# Substitutions in a minibinder against a DUF1161 domain-containing protein

The target is a DUF1161 domain-containing protein from Pseudomonadota.

Target sequence: MRKLLLVLIPCGAAFAGSLDMSTLACKNLKINSATTLSDIQNNCVIKKQETAKGLYEVEFVNDATKKEVTCSFPSNDPKALLNSCK

Starting minibinder sequence: DELYDYQDIFRKEGMLPLLIVANQILVAISIAAEEADEEDIRLYRRLSARFLDRLLKKGKMSEKEAASDFMRFQLALAEAESEEEMDRFIDGQ

Modelled complex:
Amino acid sequence: MRKLLLVLIPCGAAFAGSLDMSTLACKNLKINSATTLSDIQNNCVIKKQETAKGLYEVEFVNDATKKEVTCSFPSNDPKALLNSCK
Amino acid sequence: DELYDYQDIFRKEGMLPLLIVANQILVAISIAAEEADEEDIRLYRRLSARFLDRLLKKGKMSEKEAASDFMRFQLALAEAESEEEMDRFIDGQ
């Protein structure tokens, strides 16, 4: 008998180069695990957006540090929630 | 998409822990879509929707409770040999 699914698995995001979100900000936007793609697109200075390895990645300027950060989302849907940042 | 419908409900009801769990399911699907069979993805979507519906019916829960229930769901998926087995697991939640 075979296992029902081969689909993974633990998507805790904590391993994939997670960044401490307490230092992420754009204008008045508080960036956390409830932040949507549209929140980032409307409040941050966007440098690049593309699909990479099945996830939608957005590179933007972190106003708190003035350095660029890349955050991933499960899709390009405006309601998609932030997965992780690096 | 049924998973996005559950997220809209969780967002409206202020159920942040469940909103995050649903997002983790969507992330897993997006990553898996590159290599997994479409049939497996559809089955995972279907089972995950039933799981989220069960959690919605349980009502408000803490971040720890949601994470624990999600981990048990994932472990059950790794061991299950049939959709019926998973249906019984989910119904027992």

All structures and binding outcomes here are computed predictions, not measurements.

## 1. Binder positions 7, 12 and 93

With methionine in place of Gln7, glutamate in place of Lys12 and isoleucine in place of Gln93, the modelled interface is much more stable. This mutant becomes the baseline.

In the first helix, Gln7 only grazes target Leu81, while Met7 grazes target Lys79 too. Binder Tyr4 and Asp8 gain packing against that lysine, which may help. Positions 12 and 93 make no lasting contact in either form, and no single substitution can be credited.

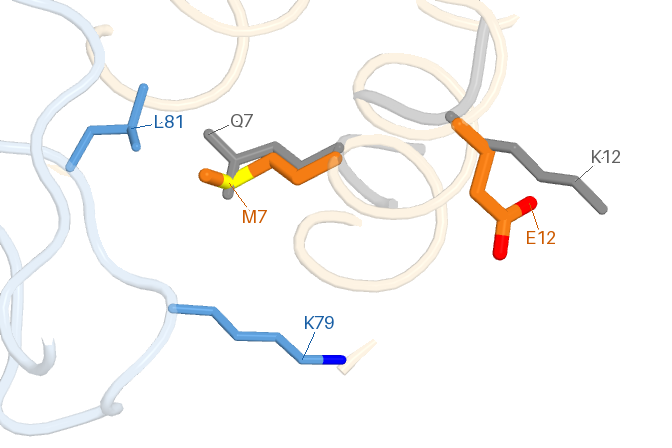
Methionine in place of Gln7 and glutamate in place of Lys12, with old side chains gray, new ones orange, and target Lys79 and Leu81 blue. Here and below, any dashes link polar atoms that lie close in one sampled model; only those that persist from model to model count as bonds in the text.

## 2. Binder positions 43 and 83

With lysine in place of Leu43 and glutamine in place of Glu83, the binder is predicted to bind about as strongly as before. The baseline stays.

Lys43, in the third helix, gives up leucine's packing against target Leu4 and Leu5, and Gln83 loses a faint contact with target Leu4. These contacts appear dispensable here.

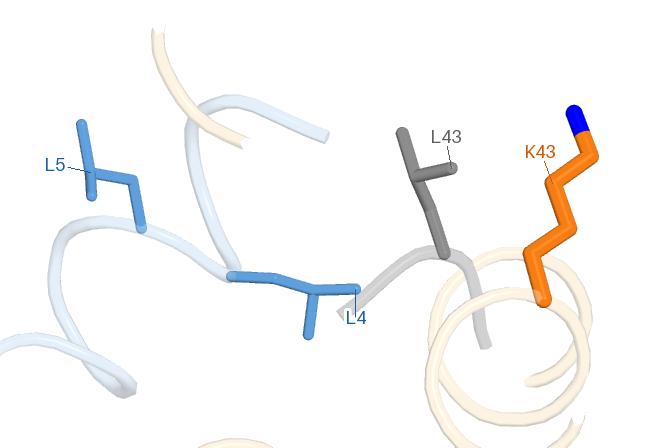
Lysine in place of Leu43, with target Leu4 and Leu5.

## 3. Binder positions 27, 31 and 40

With phenylalanine in place of Val27, valine in place of Ile31 and arginine in place of Asp40, predicted affinity falls far behind the baseline.

In the second helix, Phe27 keeps target Pro74 and Asn83 and adds Leu55, which binder position 31 also still contacts. Arg40 loses aspartate's packing on target Leu5 and merely brushes Arg2 and Leu6. Positive charge may suit the target's basic N-terminus poorly.

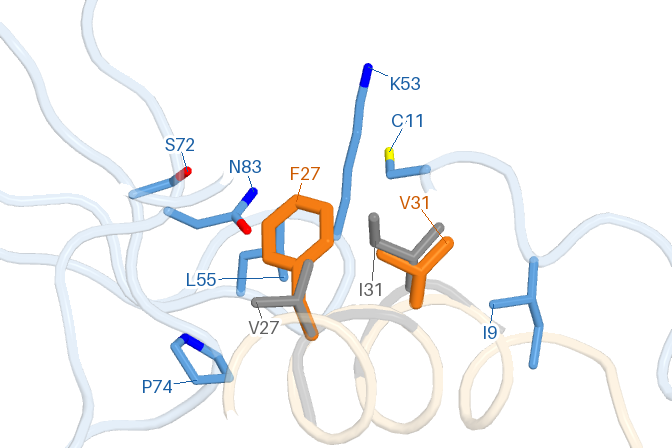
Phenylalanine in place of Val27 and valine in place of Ile31, with target Leu55, Pro74 and Asn83.

## 4. Binder positions 8, 19 and 77

For the mutant with threonine in place of Asp8, phenylalanine in place of Leu19 and alanine in place of Leu77, predicted affinity declines sharply.

No reliable complex emerges. In the baseline, Asp8 forms a salt bridge with target Lys79, while Leu19 and Leu77 rest against target Leu81 and Leu5, respectively. Removing the charge or reshaping either hydrophobic contact could be responsible.

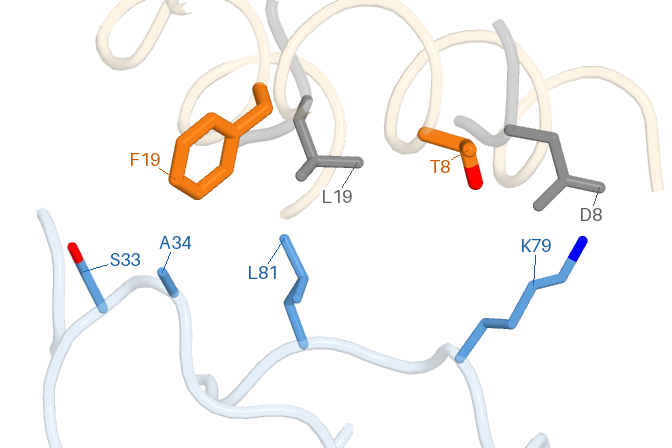
Phenylalanine in place of Leu19 and threonine in place of Asp8, with target Lys79 and Leu81.

## 5. Binder positions 8, 24 and 81

Introducing glutamate in place of Asp8, valine in place of Gln24 and aspartate in place of Glu81 impairs predicted binding.

Glu8 keeps the salt bridge to target Lys79 but not the packing, so charge alone may be insufficient. Val24 loses light contact with target Ala14 and Phe15, the shorter Asp81 leaves target Met1, and the binder shifts.

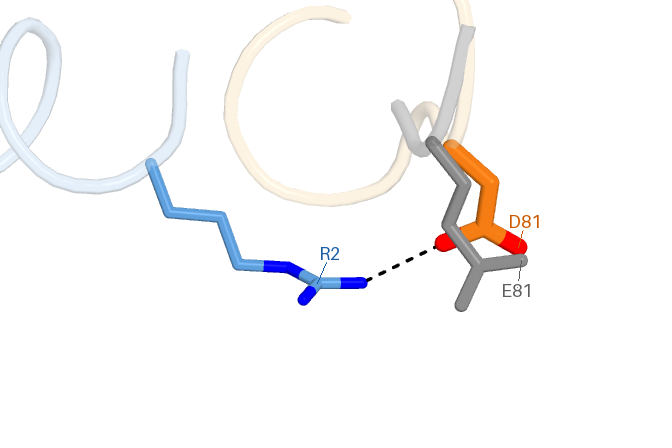
Aspartate in place of Glu81, with target Arg2 and the old binder laid onto the new pose.

## 6. Binder positions 4, 16 and 27

Consider lysine in place of Tyr4, aspartate in place of Leu16 and leucine in place of Val27. Together they greatly hurt predicted binding.

The mutant's placement is uncertain. Tyr4 normally hydrogen-bonds to target Ser75 and lies against Asp77 and Lys79, a role lysine may fill poorly. Asp16 introduces charge where leucine meets target Ala34, and Leu27 adds bulk where valine meets target Pro74 and Asn83.

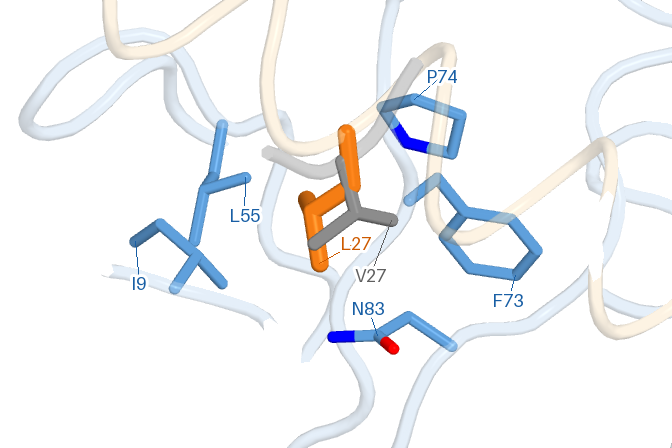
Leucine in place of Val27, with target Leu55, Pro74 and Asn83.

## 7. Binder positions 23 and 30

With methionine in place of Asn23 and isoleucine in place of Ser30, the modelled interface is far less stable.

No dependable pose remains. Both original second-helix residues lie against target Pro74, with Asn23 hydrogen-bonding to the target backbone at Leu81 and Ser30 at Pro74. The nonpolar replacements cannot supply these bonds, a likely cost.

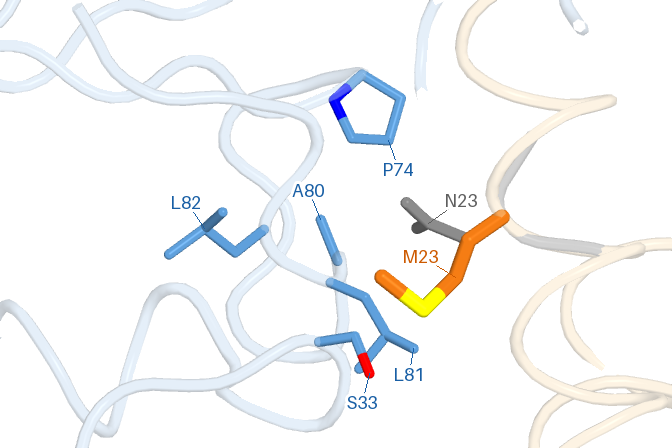
Methionine in place of Asn23, overlaid on the earlier pose, with target Pro74 and Leu81.

## 8. Binder positions 40 and 79

With alanine in place of Asp40 and arginine in place of Glu79, predicted binding is about as strong as before. The baseline is retained.

Ala40 trades packing on target Leu5 for a graze of Leu4, and Arg79 forfeits the salt bridge with target Lys3. Binder Ala80 also loses its backbone hydrogen bond to target Leu4. This edge of the interface seems forgiving.

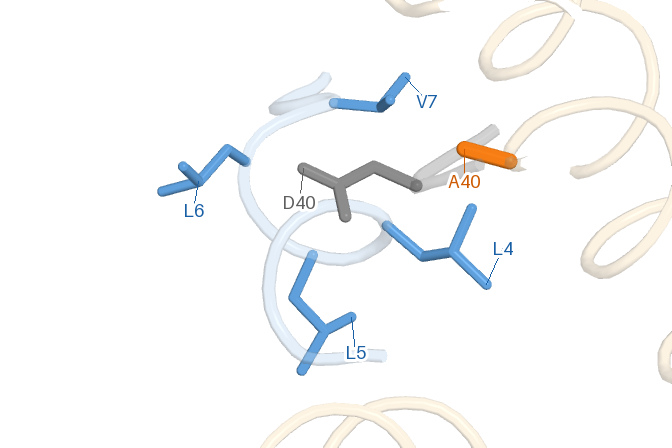
Alanine in place of Asp40, with target Leu4 through Val7.

## 9. Binder positions 8, 31 and 34

With isoleucine in place of Asp8, leucine in place of Ile31 and aspartate in place of Glu34, predicted affinity comes out behind the baseline.

Ile8 packs against target Lys79 but cannot pair with its charge. Leu31 preserves contact with target Leu55. Asp34, apparently too short, loses glutamate's packing on target Lys53 and Gly54 and its hydrogen bond to the Gly54 backbone.

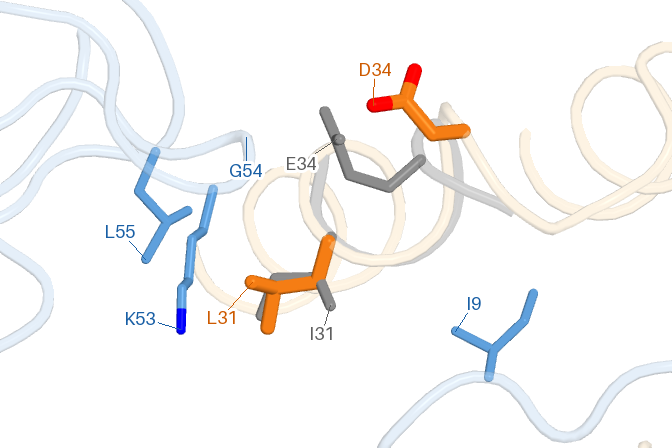
Leucine in place of Ile31 and aspartate in place of Glu34, with target Lys53, Gly54 and Leu55.

## 10. Binder positions 23 and 63

For the mutant with phenylalanine in place of Asn23 and methionine in place of Glu63, computed affinity drops steeply.

The complex cannot be placed reliably. Glu63 only skims target Phe15, so the likelier cause is Phe23, whose bulky ring cannot reproduce asparagine's hydrogen bond to the target backbone.

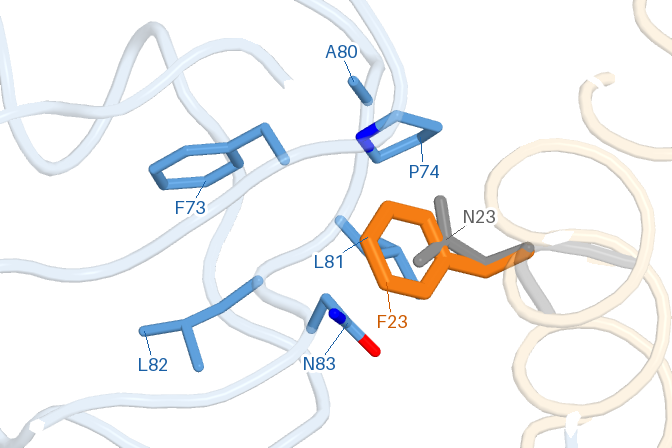
Phenylalanine in place of Asn23, overlaid on the earlier pose, with target Pro74 and Leu81.

## 11. Binder positions 27, 44 and 77

Introducing leucine in place of Val27, methionine in place of Tyr44 and isoleucine in place of Leu77 severely impairs predicted binding.

Leu27 retains target Pro74 and Asn83, Met44 adds target Leu6 to Leu5, and Ile77 moves from target Leu5 to Leu4 and Leu6. The binder shifts, and its Ser30 stops packing on target Pro74. Shape may matter here as much as hydrophobicity.

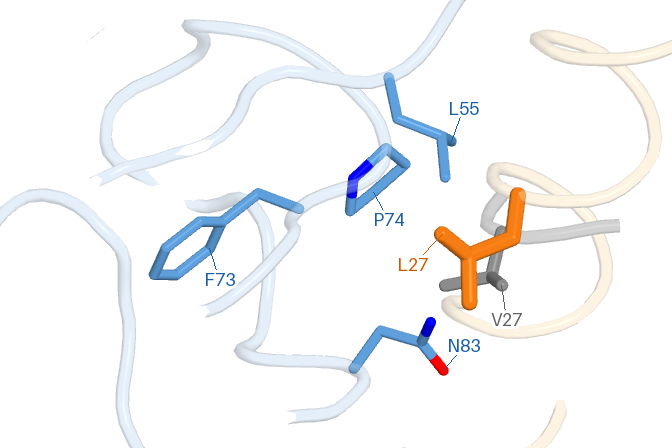
Leucine in place of Val27, with target Leu55, Pro74 and Asn83.

## 12. Binder positions 25 and 40

Consider asparagine in place of Ile25 and glutamate in place of Asp40. The pair helps predicted binding, and this mutant becomes the baseline.

Position 25 has no persistent target contact in either form. Glu40, one methylene longer than aspartate, keeps target Leu5 and adds hydrogen bonds to the backbone of Leu6 and Val7. That reach plausibly explains the gain, although it is not tested alone. Binder Ala28 and Ala32 also gain packing on target Pro10 and Val7, respectively, while binder Glu34 loses its hydrogen bond.

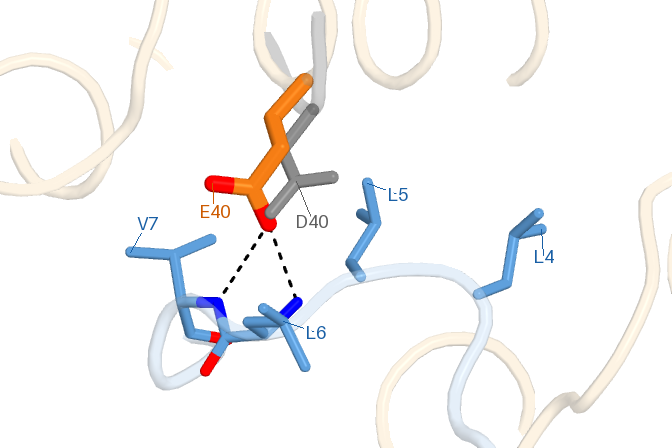
Glutamate in place of Asp40, with target Leu5, Leu6 and Val7.

## 13. Binder positions 23 and 35

With glutamate in place of Asn23 and tyrosine in place of Glu35, the modelled interface is much less stable.

No trustworthy pose is found. Glu35 has only marginal contact with target Val7, which points to position 23. Glutamate is charged and lacks the amide donor that asparagine probably offers the backbone of target Leu81.

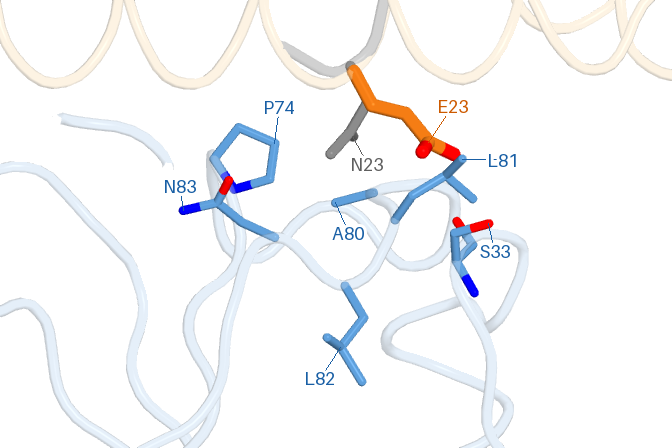
Glutamate in place of Asn23, overlaid on the earlier pose, with target Pro74 and Leu81.

## 14. Binder positions 27 and 43

With serine in place of Val27 and asparagine in place of Leu43, the binder is predicted to bind more weakly.

Ser27 hydrogen-bonds to target Asn83 but surrenders valine's packing against Phe15, Leu55, Pro74 and Asn83. Asn43 only brushes target Leu4 and Leu5. Since losing Leu43 is tolerated in mutant 2, position 27 is the likelier cause.

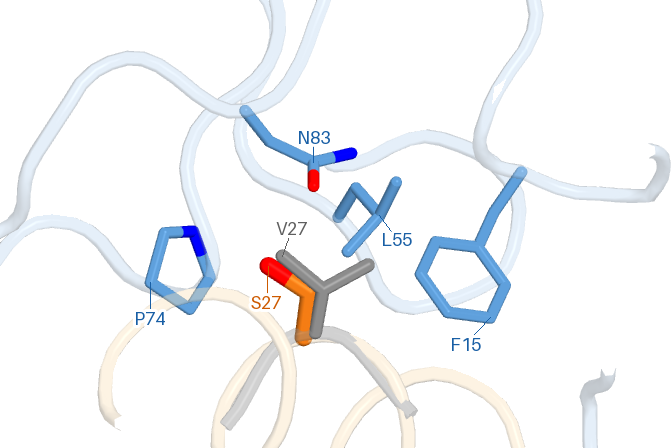
Serine in place of Val27, with target Phe15, Leu55, Pro74 and Asn83.

## 15. Binder positions 16, 81 and 83

With valine in place of Leu16, methionine in place of Glu81 and lysine in place of Glu83, predicted affinity trails the baseline by far.

None of the new residues holds a target contact, whereas Glu81 lies against target Met1 and Arg2. The binder shifts and loses packing on target Val7 and Pro10. Less negative charge near the target's basic N-terminus may contribute.

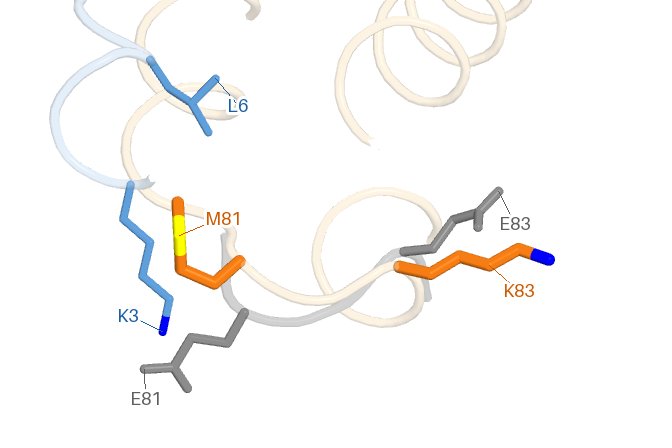
Methionine in place of Glu81 and lysine in place of Glu83, with target Lys3 and Leu6 and the old binder laid onto the new pose.

## 16. Binder positions 32 and 40

For the mutant with leucine in place of Ala32 and arginine in place of Glu40, predicted affinity declines.

Leu32 keeps alanine's contact with target Val7. Arg40 packs on target Leu5 and bonds to its backbone, but drops the bonds to Leu6 and Val7. Arginine donates hydrogen bonds where glutamate accepts them, probably making it a poor stand-in.

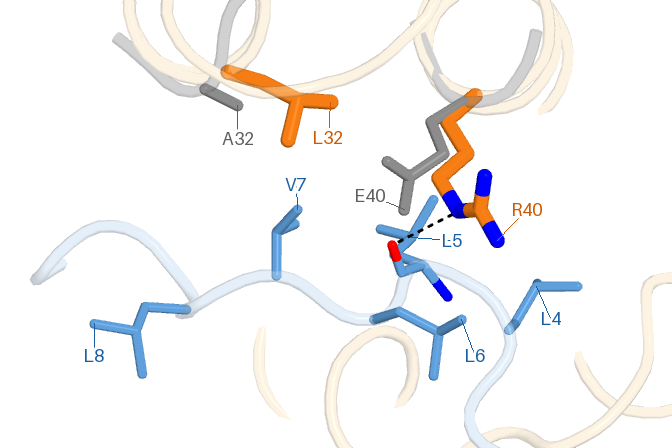
Arginine in place of Glu40 and leucine in place of Ala32, with target Leu5, Leu6 and Val7.

## 17. Binder positions 30 and 74

Introducing threonine in place of Ser30 and lysine in place of Gln74 strongly impairs predicted binding.

Thr30 keeps its hydrogen bond to target Pro74 and adds packing on Gly54 and Leu55. Lys74, in the fourth helix, retains target Ile9 and Pro10 and adds Cys11. Binder Ile31 loses target Leu55, but the contacts do not explain so large a decline.

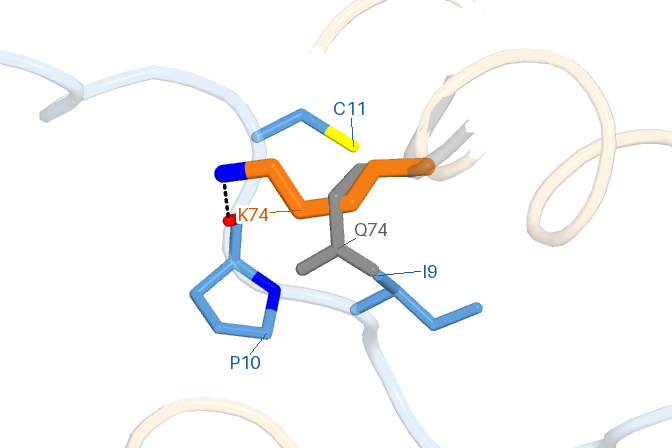
Lysine in place of Gln74, with target Ile9, Pro10 and Cys11.

## 18. Binder positions 40, 81 and 82

Consider leucine in place of Glu40, isoleucine in place of Glu81 and phenylalanine in place of Ser82. Predicted binding suffers greatly.

Leu40 and Ile81 both settle against target Leu4, while Phe82 loses serine's slight contact with it. The binder shifts and gives up packing on target Pro10 and Ser33. The new hydrophobic contacts apparently cannot replace Glu40's bonds to the target backbone.

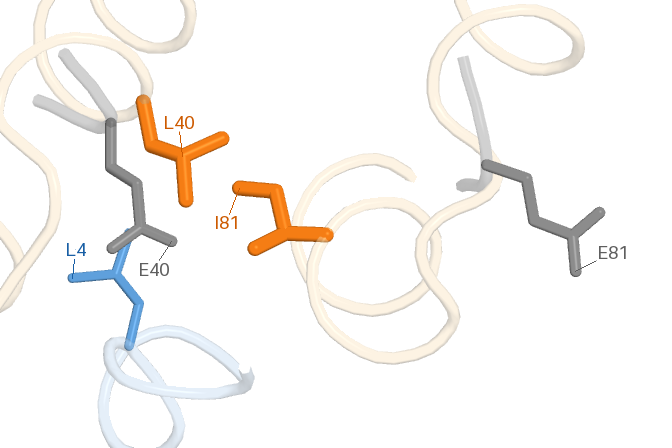
Isoleucine in place of Glu81 and leucine in place of Glu40, with target Leu4 and the old binder laid onto the new pose.

## The resulting design and what the target favors

The best design is mutant 12, which carries Met7, Glu12, Asn25, Glu40 and Ile93. It has a confidently modelled interface and is predicted to bind far better than the starting design.

Final sequence: DELYDYMDIFREEGMLPLLIVANQNLVAISIAAEEADEEEIRLYRRLSARFLDRLLKKGKMSEKEAASDFMRFQLALAEAESEEEMDRFIDGI

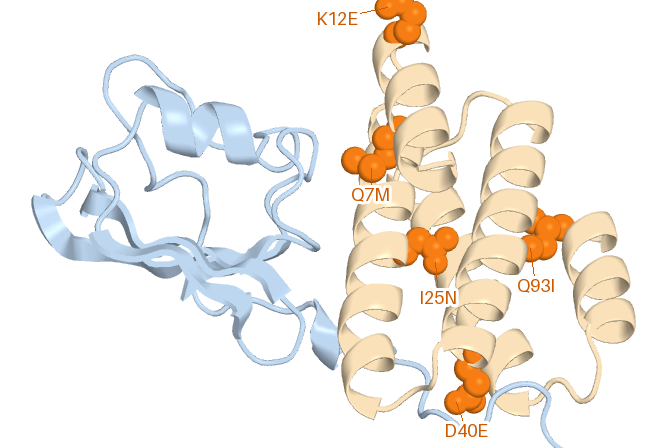
The final complex, with the target pale blue, the binder pale orange and substituted side chains as orange spheres.

Because substitutions come in groups, preferences at single positions are inferences. In the binder's second helix, the predictions favor small polar residues that bond to the target backbone, Asn23 at target Leu81 and Ser30 at target Pro74. Between them they favor a compact hydrophobic Val27 against target Phe15, Leu55 and Pro74.

On one flank, the predictions favor binder Tyr4 and Asp8 around target Lys79, with Met7 and Leu19 against target Leu81. Along the target's N-terminal stretch, they favor Glu40 reaching the backbone of target Leu6 and Val7, with binder Tyr44 and Leu77 covering target Leu5 and Ile9. Binder positions 43 and 79 appear more tolerant.

The predictions disfavor replacing binder Asn23, enlarging Ser30, making position 27 larger or polar, putting arginine or leucine at position 40, and exchanging Asp8 or Glu81. Added hydrophobic bulk tends to fare poorly, especially where it removes a hydrogen bond to the target backbone.